# Antibody Fv variants against a copper-transporting P-type ATPase

Target, a copper-transporting P-type ATPase from Bacillota: MLKKILIEGMSCNKCVAHVKEALEELKDAKSIEVNLQEKYAKVDTTSDDEEIKEKIDDAGYDVISIDNL

Starting Fv, numbered sequentially along each chain: VH: QVQLVESGGGVVRPGRSLRLSCAASGFDLDERSMNWVRQAPGKGLEWVAYINYFTNEPYYRDSVKGRFTISRDDSKNTLYLQMNSLRTEDTAVYYCARNFRSGSPDRIYFGDFDVWGLGTTVTVSS VL: DIVMTQSPLSLSVTPGEPASISCRSSQSLLDSKGKYSLDWYLQKPGHSPQLLIYLASKRFSGVPDRFSGSGSGTEYTLKISRVEAEDVGVYYCMQSLQVPPTFGQGTKLEIK

Predicted structure:
Amino acid sequence: MLKKILIEGMSCNKCVAHVKEALEELKDAKSIEVNLQEKYAKVDTTSDDEEIKEKIDDAGYDVISIDNL
Amino acid sequence: QVQLVESGGGVVRPGRSLRLSCAASGFDLDERSMNWVRQAPGKGLEWVAYINYFTNEPYYRDSVKGRFTISRDDSKNTLYLQMNSLRTEDTAVYYCARNFRSGSPDRIYFGDFDVWGLGTTVTVSS
Amino acid sequence: DIVMTQSPLSLSVTPGEPASISCRSSQSLLDSKGKYSLDWYLQKPGHSPQLLIYLASKRFSGVPDRFSGSGSGTEYTLKISRVEAEDVGVYYCMQSLQVPPTFGQGTKLEIK
């Protein structure tokens, strides 16, 4: 399911790379997009929202919201 | 595939210097913060030093401040510990260890050592 | 520095039976996000340490589900539901709330 994740704390290109790397660890993750300026990521995954939040938190950022698209 | 290999240990007299190396493979050192942890013979684990993956800011245990310097060379993907003014209490096996949680510039995680090297032995004796 | 105290320091267990190791900190390990900054490590004889549990209760990838962590505040527990021969070694807790991170003194687990 394609999801849009609003993320707080991304401020640099390394931040984007870490968020992308964290999302790549999700089960069946594909179509990953991370937008620094608009502070969101998108991913198509079978993982639930709690697992997504955990991966982003481990990378050192905060999930504001997760929406199904 | 992620691997850490330490080298540079040896037997030295007090007051001398050694430089430890920790070669990383399977990840880049600018992706994860790194640590040195030591274990004296027959003793428990003791954290020594940390270097932040993004800022390169180092942290040290008090007993090594001013004597030890943690650093890294991204072109060689290698972590270093420069140990000056060595003392007998520095005798230990030295491990490099990686922080699992990368953290961000605004959120530093000091634990979660997911990958450890095999260790290199430093013996300081007269 | 935060002092970490483990008990027992030595434990002898019959294979297939449970084991429990306690870790006490000199102050709360609660961080600003509501998480407890406590790790558990196993050092098998002749090996480097390996991460078992982080954030007090999260099992690290590849760690068998017979290992579980719990606790809050200043008291934490590692449980092994059924001890196996490969579980032999020294178990360490470590706090990472403050620099310097500090380890407990270790708990040696042996098989009877």

All structures and outcomes here are computed predictions, with no measurements behind them.

## Design 1: heavy G103N

Relative to the starting template, heavy G103N makes the Fv a poorer predicted binder. This CDR-H3 glycine only grazes target H18, D58, A59 and G60, and with asparagine the complex cannot be placed reliably. There may be little room for a side chain.

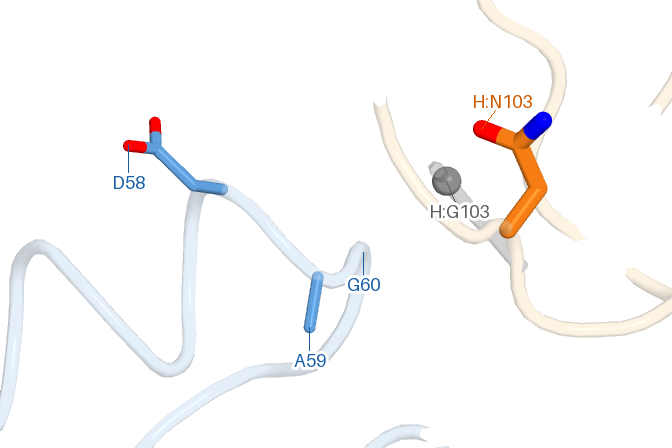
Heavy G103N, with the old residue gray, the new one orange, and target D58, A59 and G60 blue. The close-ups each come from a single predicted structure, whose polar contacts are dashed; some don't hold up in repeat predictions, and the text doesn't count them.

## Design 2: heavy S102Y

Modelled binding moves upward after heavy S102Y, and this design becomes the template. The CDR-H3 serine rests against target H18. Tyrosine keeps that contact, packs against A59, pairs backbones with it, and hydrogen-bonds to E21, so its longer reach probably helps. The pose shifts, giving heavy G103 a backbone hydrogen bond to target Y61 and costing heavy R32 its salt bridge to target E21.

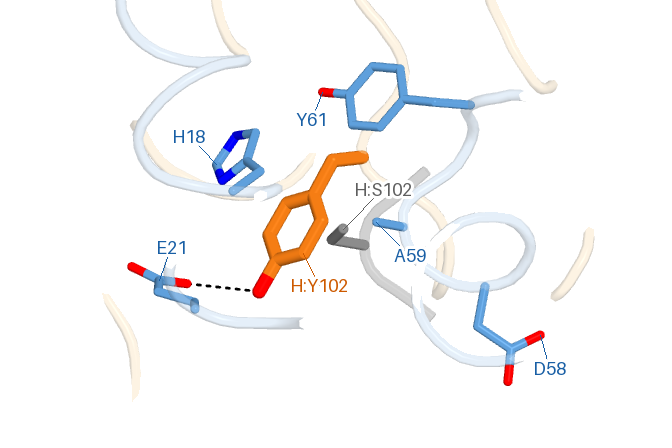
Heavy S102Y with target H18, E21 and A59.

## Design 3: heavy R101I

Following heavy R101I, the Fv is expected to bind about as strongly as before. Arginine lies against target D58 and G60, which isoleucine only brushes, so neither this packing nor the charge seems essential. The template keeps arginine.

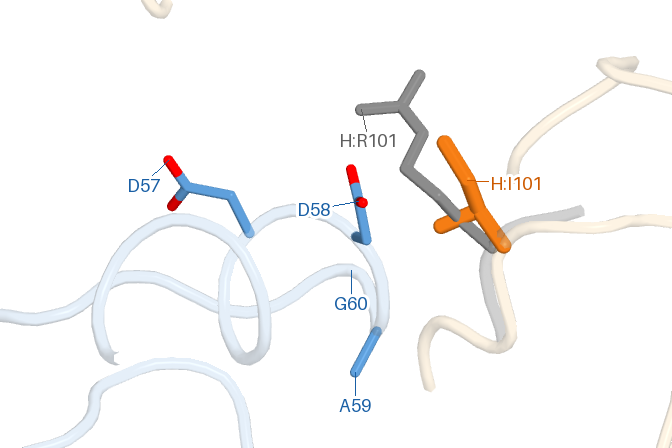
Heavy R101I beside target D57 through G60.

## Design 4: heavy Y102R

Predicted target engagement with heavy Y102R is comparable to the template's. Arginine gives up the contacts with target A59 but packs against and hydrogen-bonds to H18, and forms a salt bridge with E21. Either long side chain apparently spans this helical pair. Tyrosine stays.

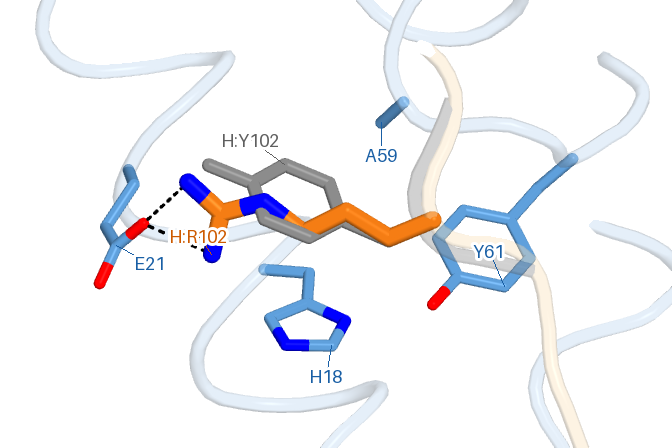
Heavy Y102R with target H18, E21 and A59.

## Design 5: heavy S104A

Heavy S104A yields a predicted binder equivalent to the template. Alanine loses serine's hydrogen bonds to target S11 and the G9 backbone, suggesting that they are dispensable if the residue remains small. Serine is retained.

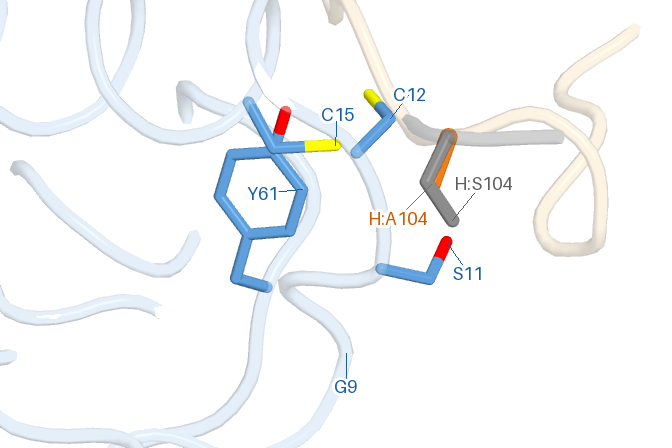
Heavy S104A near target G9, S11 and C15.

## Design 6: heavy F100W

Per the model, binding after heavy F100W falls below the template's. Both rings sit against target D58, but neighbouring heavy R101 loses its packing against target G60. The larger indole may nudge CDR-H3 out of position.

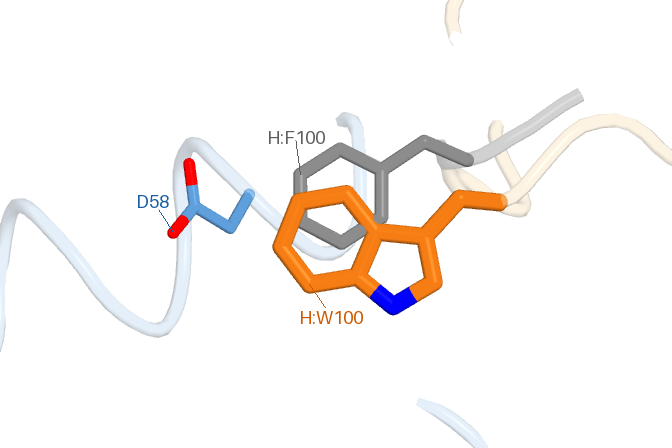
Heavy F100W beside target D58.

## Design 7: heavy S104L

Following heavy S104L, the Fv is predicted to bind far more weakly. Serine's bonds to target G9 and S11 give way to an uncertain pose. Since alanine is tolerated without those bonds, leucine's bulk is the likelier problem.

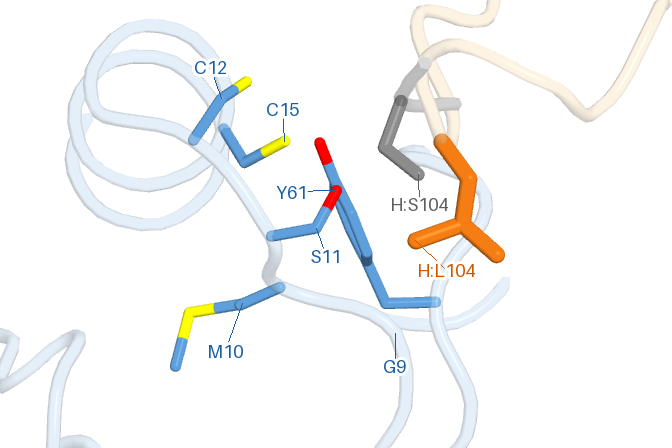
Heavy S104L among target G9, S11, C15 and Y61.

## Design 8: heavy P105Q

Heavy P105Q leaves computed engagement about level with the template. Proline contacts target C12, whereas glutamine lies against S11 and hydrogen-bonds to its backbone. The rigid ring seems optional, though the template keeps it.

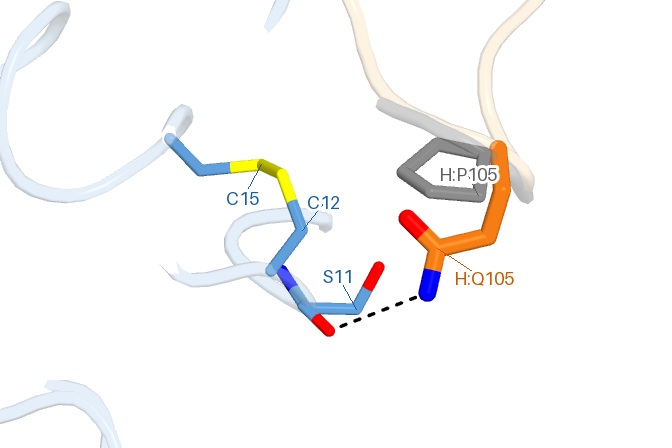
Heavy P105Q with target S11, C12 and C15.

## Design 9: heavy G103K

Compared with the template, heavy G103K makes a much poorer predicted binder. Glycine's backbone hydrogen-bonds to target A59 and Y61, while lysine holds no lasting contact. Heavy S104 and Y109 also lose hydrogen bonds. As with asparagine, a side chain probably obstructs the loop's close approach.

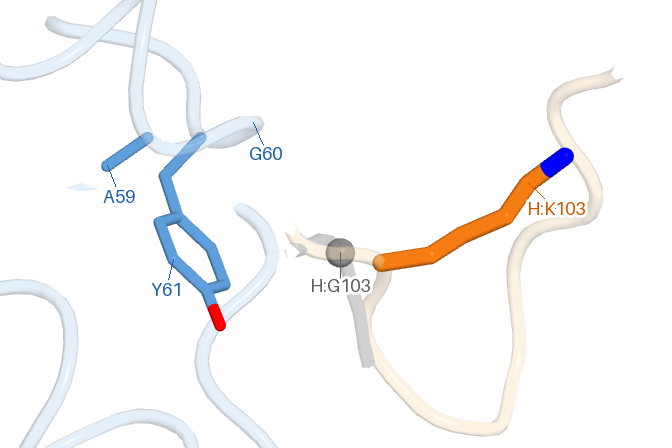
Heavy G103K beside target A59, G60 and Y61.

## Design 10: heavy P105V/R107T

Modelled binding drops steeply from the template after heavy P105V/R107T. Proline had touched target C12, and arginine had packed against G9 and formed a salt bridge with D62. The variant has no dependable pose, and the two mutations' effects cannot be separated.

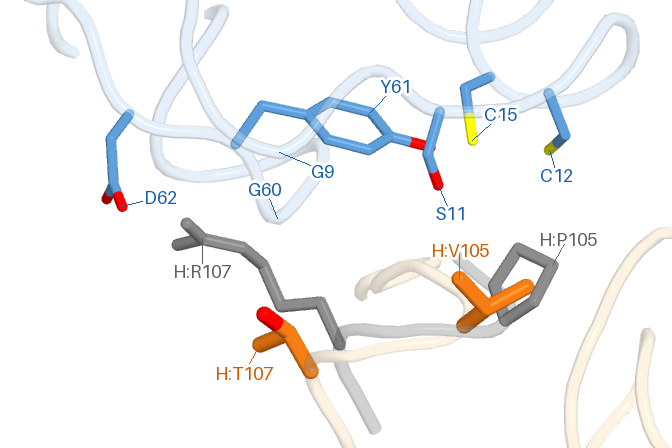
Heavy P105V/R107T with target G9, C12 and D62.

## Design 11: heavy F54R/D106Y

Following heavy F54R/D106Y, expected binding is much weaker, with no trustworthy pose. In the template, the CDR-H2 phenylalanine rests on target C12 and K14, and the CDR-H3 aspartate hydrogen-bonds to S11. Positive charge near K14 or bulk near S11 could each contribute.

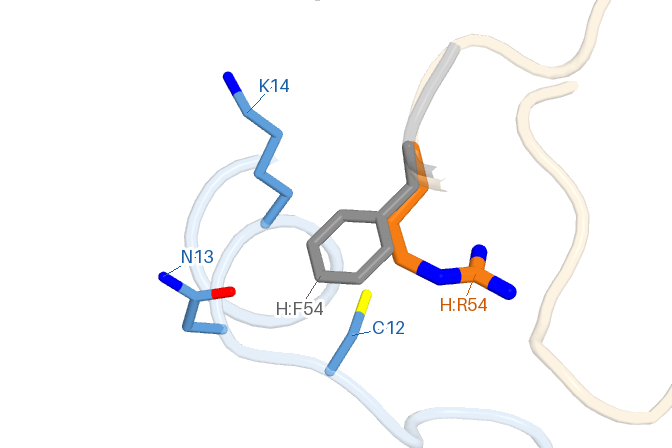
Heavy F54R, with the variant laid onto the template's pose, near target C12, N13 and K14.

## Design 12: heavy D106L

Heavy D106L greatly reduces predicted engagement relative to the template. Leucine cannot replace aspartate's hydrogen bond to target S11 and finds no stable partner. The pose shifts, and heavy F54, F100 and R101 lose packing contacts. A short polar residue may help hold the loop in register.

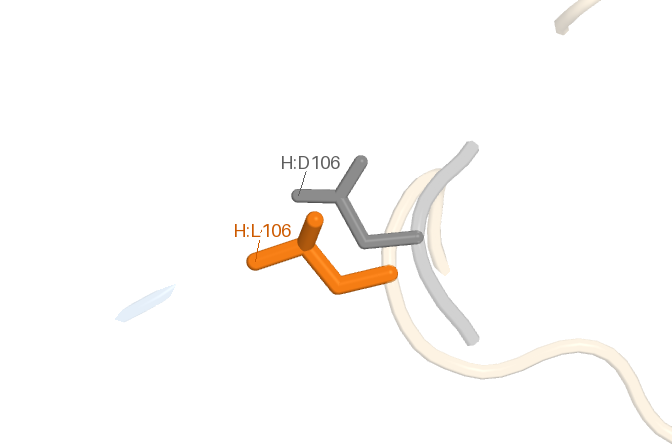
Heavy D106L, with the old binder laid onto the new pose and no target residue near enough to draw.

## Design 13: heavy Y102K/G103R

Against the template, heavy Y102K/G103R gives a far poorer predicted binder. The original pair engages target H18, E21, A59 and Y61, while the variant cannot be positioned with confidence. The other mutations at heavy 103 make glycine's loss a plausible cause, but lysine's share is unknown.

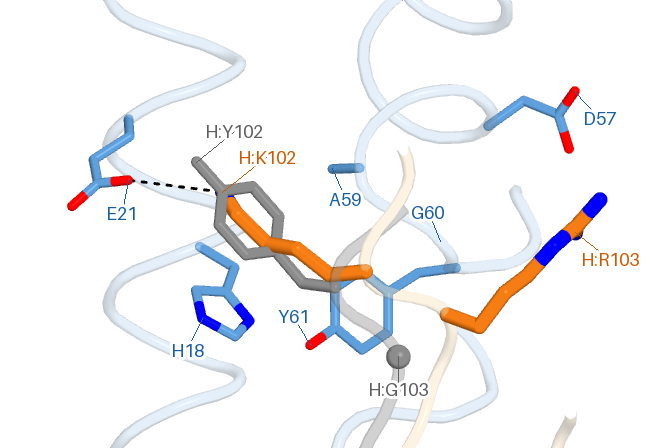
Heavy Y102K/G103R with target H18, E21, A59 and Y61.

## Design 14: heavy R107Y/light Y54L

Per the model, binding rises after heavy R107Y/light Y54L, and both mutations enter the template. Arginine's salt bridge to target D62 becomes a hydrogen bond, and the tyrosine ring extends packing from G9 to E8, Y61 and D62. In the light framework, leucine loses tyrosine's hydrogen bond to target D58 and makes no persistent contact. The broader packing may explain the gain, but neither mutation is tested alone.

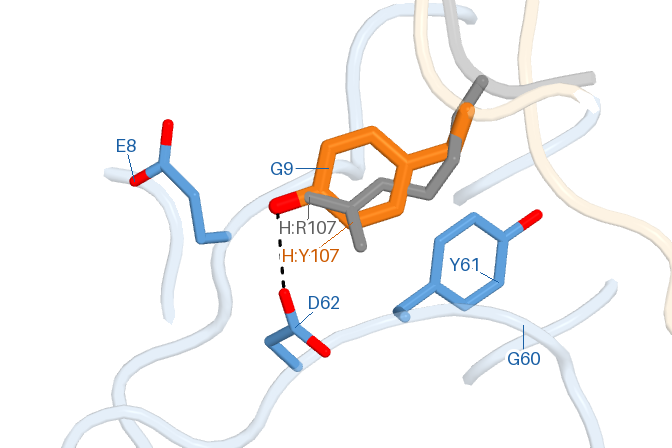
Heavy R107Y with target E8, G9, Y61 and D62.

## Design 15: heavy E31L

Following heavy E31L, the Fv is predicted to bind more weakly than the new template. The CDR-H1 glutamate only skims target K14 and H18, whereas leucine packs against both and A17, with a backbone hydrogen bond to H18. However, heavy D30 loses its salt bridge to target K14, and heavy S104 its bonds to target G9 and S11. These changes may outweigh the added packing.

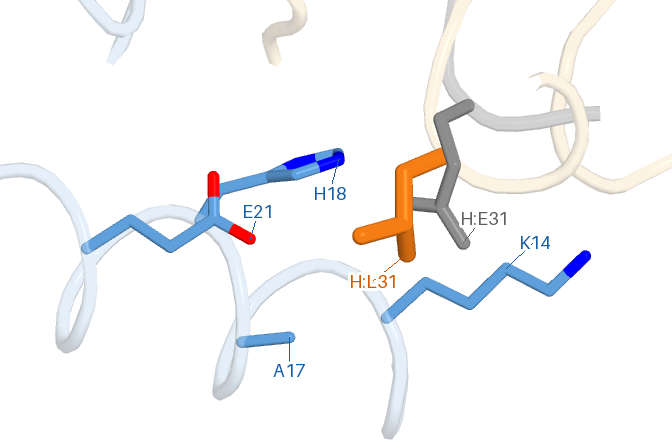
Heavy E31L beside target K14, A17 and H18.

## Design 16: heavy Y53D

Computed engagement with heavy Y53D is lower than the template's. The CDR-H2 tyrosine covers target K14 and H18 and hydrogen-bonds to H18, while aspartate engages only K14. Its new salt bridge may merely replace the one heavy D30 loses, and heavy Y102 also loses its bond to target E21.

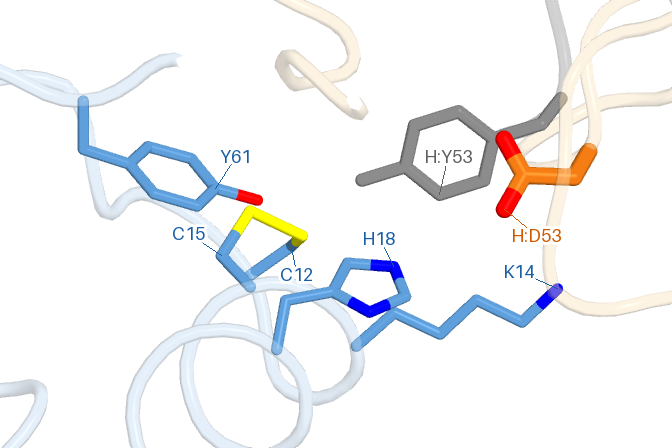
Heavy Y53D with target C12, K14 and H18.

## Design 17: heavy Y107H

Relative to the template, heavy Y107H makes a poorer predicted binder. Tyrosine's contacts with target E8, G9, Y61 and D62 shrink to a faint touch on G60. With light L54 unchanged, this suggests that the larger ring and its hydroxyl contribute in their own right.

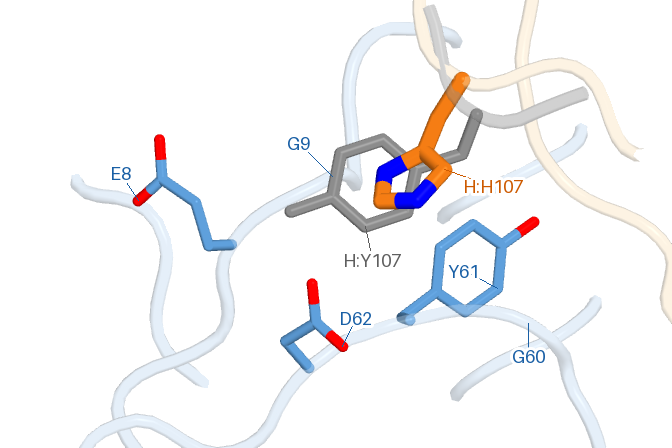
Heavy Y107H near target E8, G9, G60, Y61 and D62.

## Design 18: heavy E31H

Modelled binding moves above the template's after heavy E31H, which is kept. Where glutamate scarcely reaches the target, histidine packs against K14 and hydrogen-bonds to H18. Its ring offers both packing surface and polarity, which may suit this helix better than glutamate's charge or leucine's hydrocarbon.

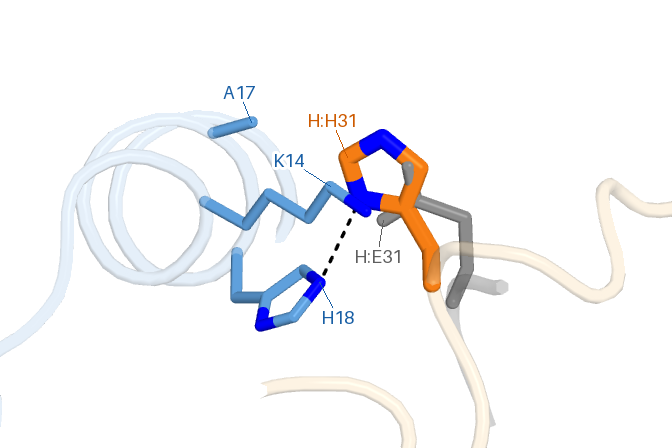
Heavy E31H beside target K14, A17 and H18.

## What the predictions favor

Design 18 is the best overall, carrying heavy E31H/S102Y/R107Y and light Y54L. Its predicted binding is far better than the start's, and its interface is modelled with confidence.

Final sequence: VH: QVQLVESGGGVVRPGRSLRLSCAASGFDLDHRSMNWVRQAPGKGLEWVAYINYFTNEPYYRDSVKGRFTISRDDSKNTLYLQMNSLRTEDTAVYYCARNFRYGSPDYIYFGDFDVWGLGTTVTVSS VL: DIVMTQSPLSLSVTPGEPASISCRSSQSLLDSKGKYSLDWYLQKPGHSPQLLILLASKRFSGVPDRFSGSGSGTEYTLKISRVEAEDVGVYYCMQSLQVPPTFGQGTKLEIK

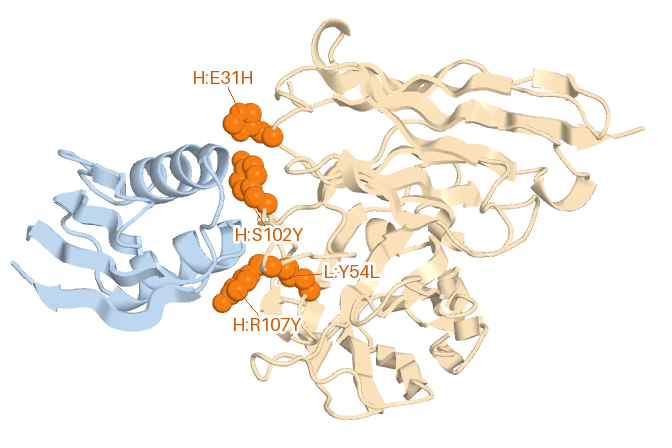
The final complex, with the target pale blue, the binder pale orange and the side chains changed from the start as orange spheres.

Heavy CDR-H3 carries most of the interface. The predictions favor a long side chain with a polar tip at heavy 102, tyrosine or arginine, to span target H18 and E21. They also favor glycine at heavy 103, a small residue at 104, aspartate at 106 facing target S11, and tyrosine at 107 across target E8, G9, Y61 and D62. Heavy 101 and 105 tolerate isoleucine and glutamine, respectively.

Along the target helix bearing K14 and H18, polar rings are preferred, with histidine at heavy 31 and tyrosine at heavy 53. Light K33 pairs with target D62, and light K58 with target E54 and D58, though neither lysine is varied.

The predictions argue against a side chain at heavy 103, extra bulk at 100 or 104, leucine at 31 or 106, aspartate at 53 and histidine at 107.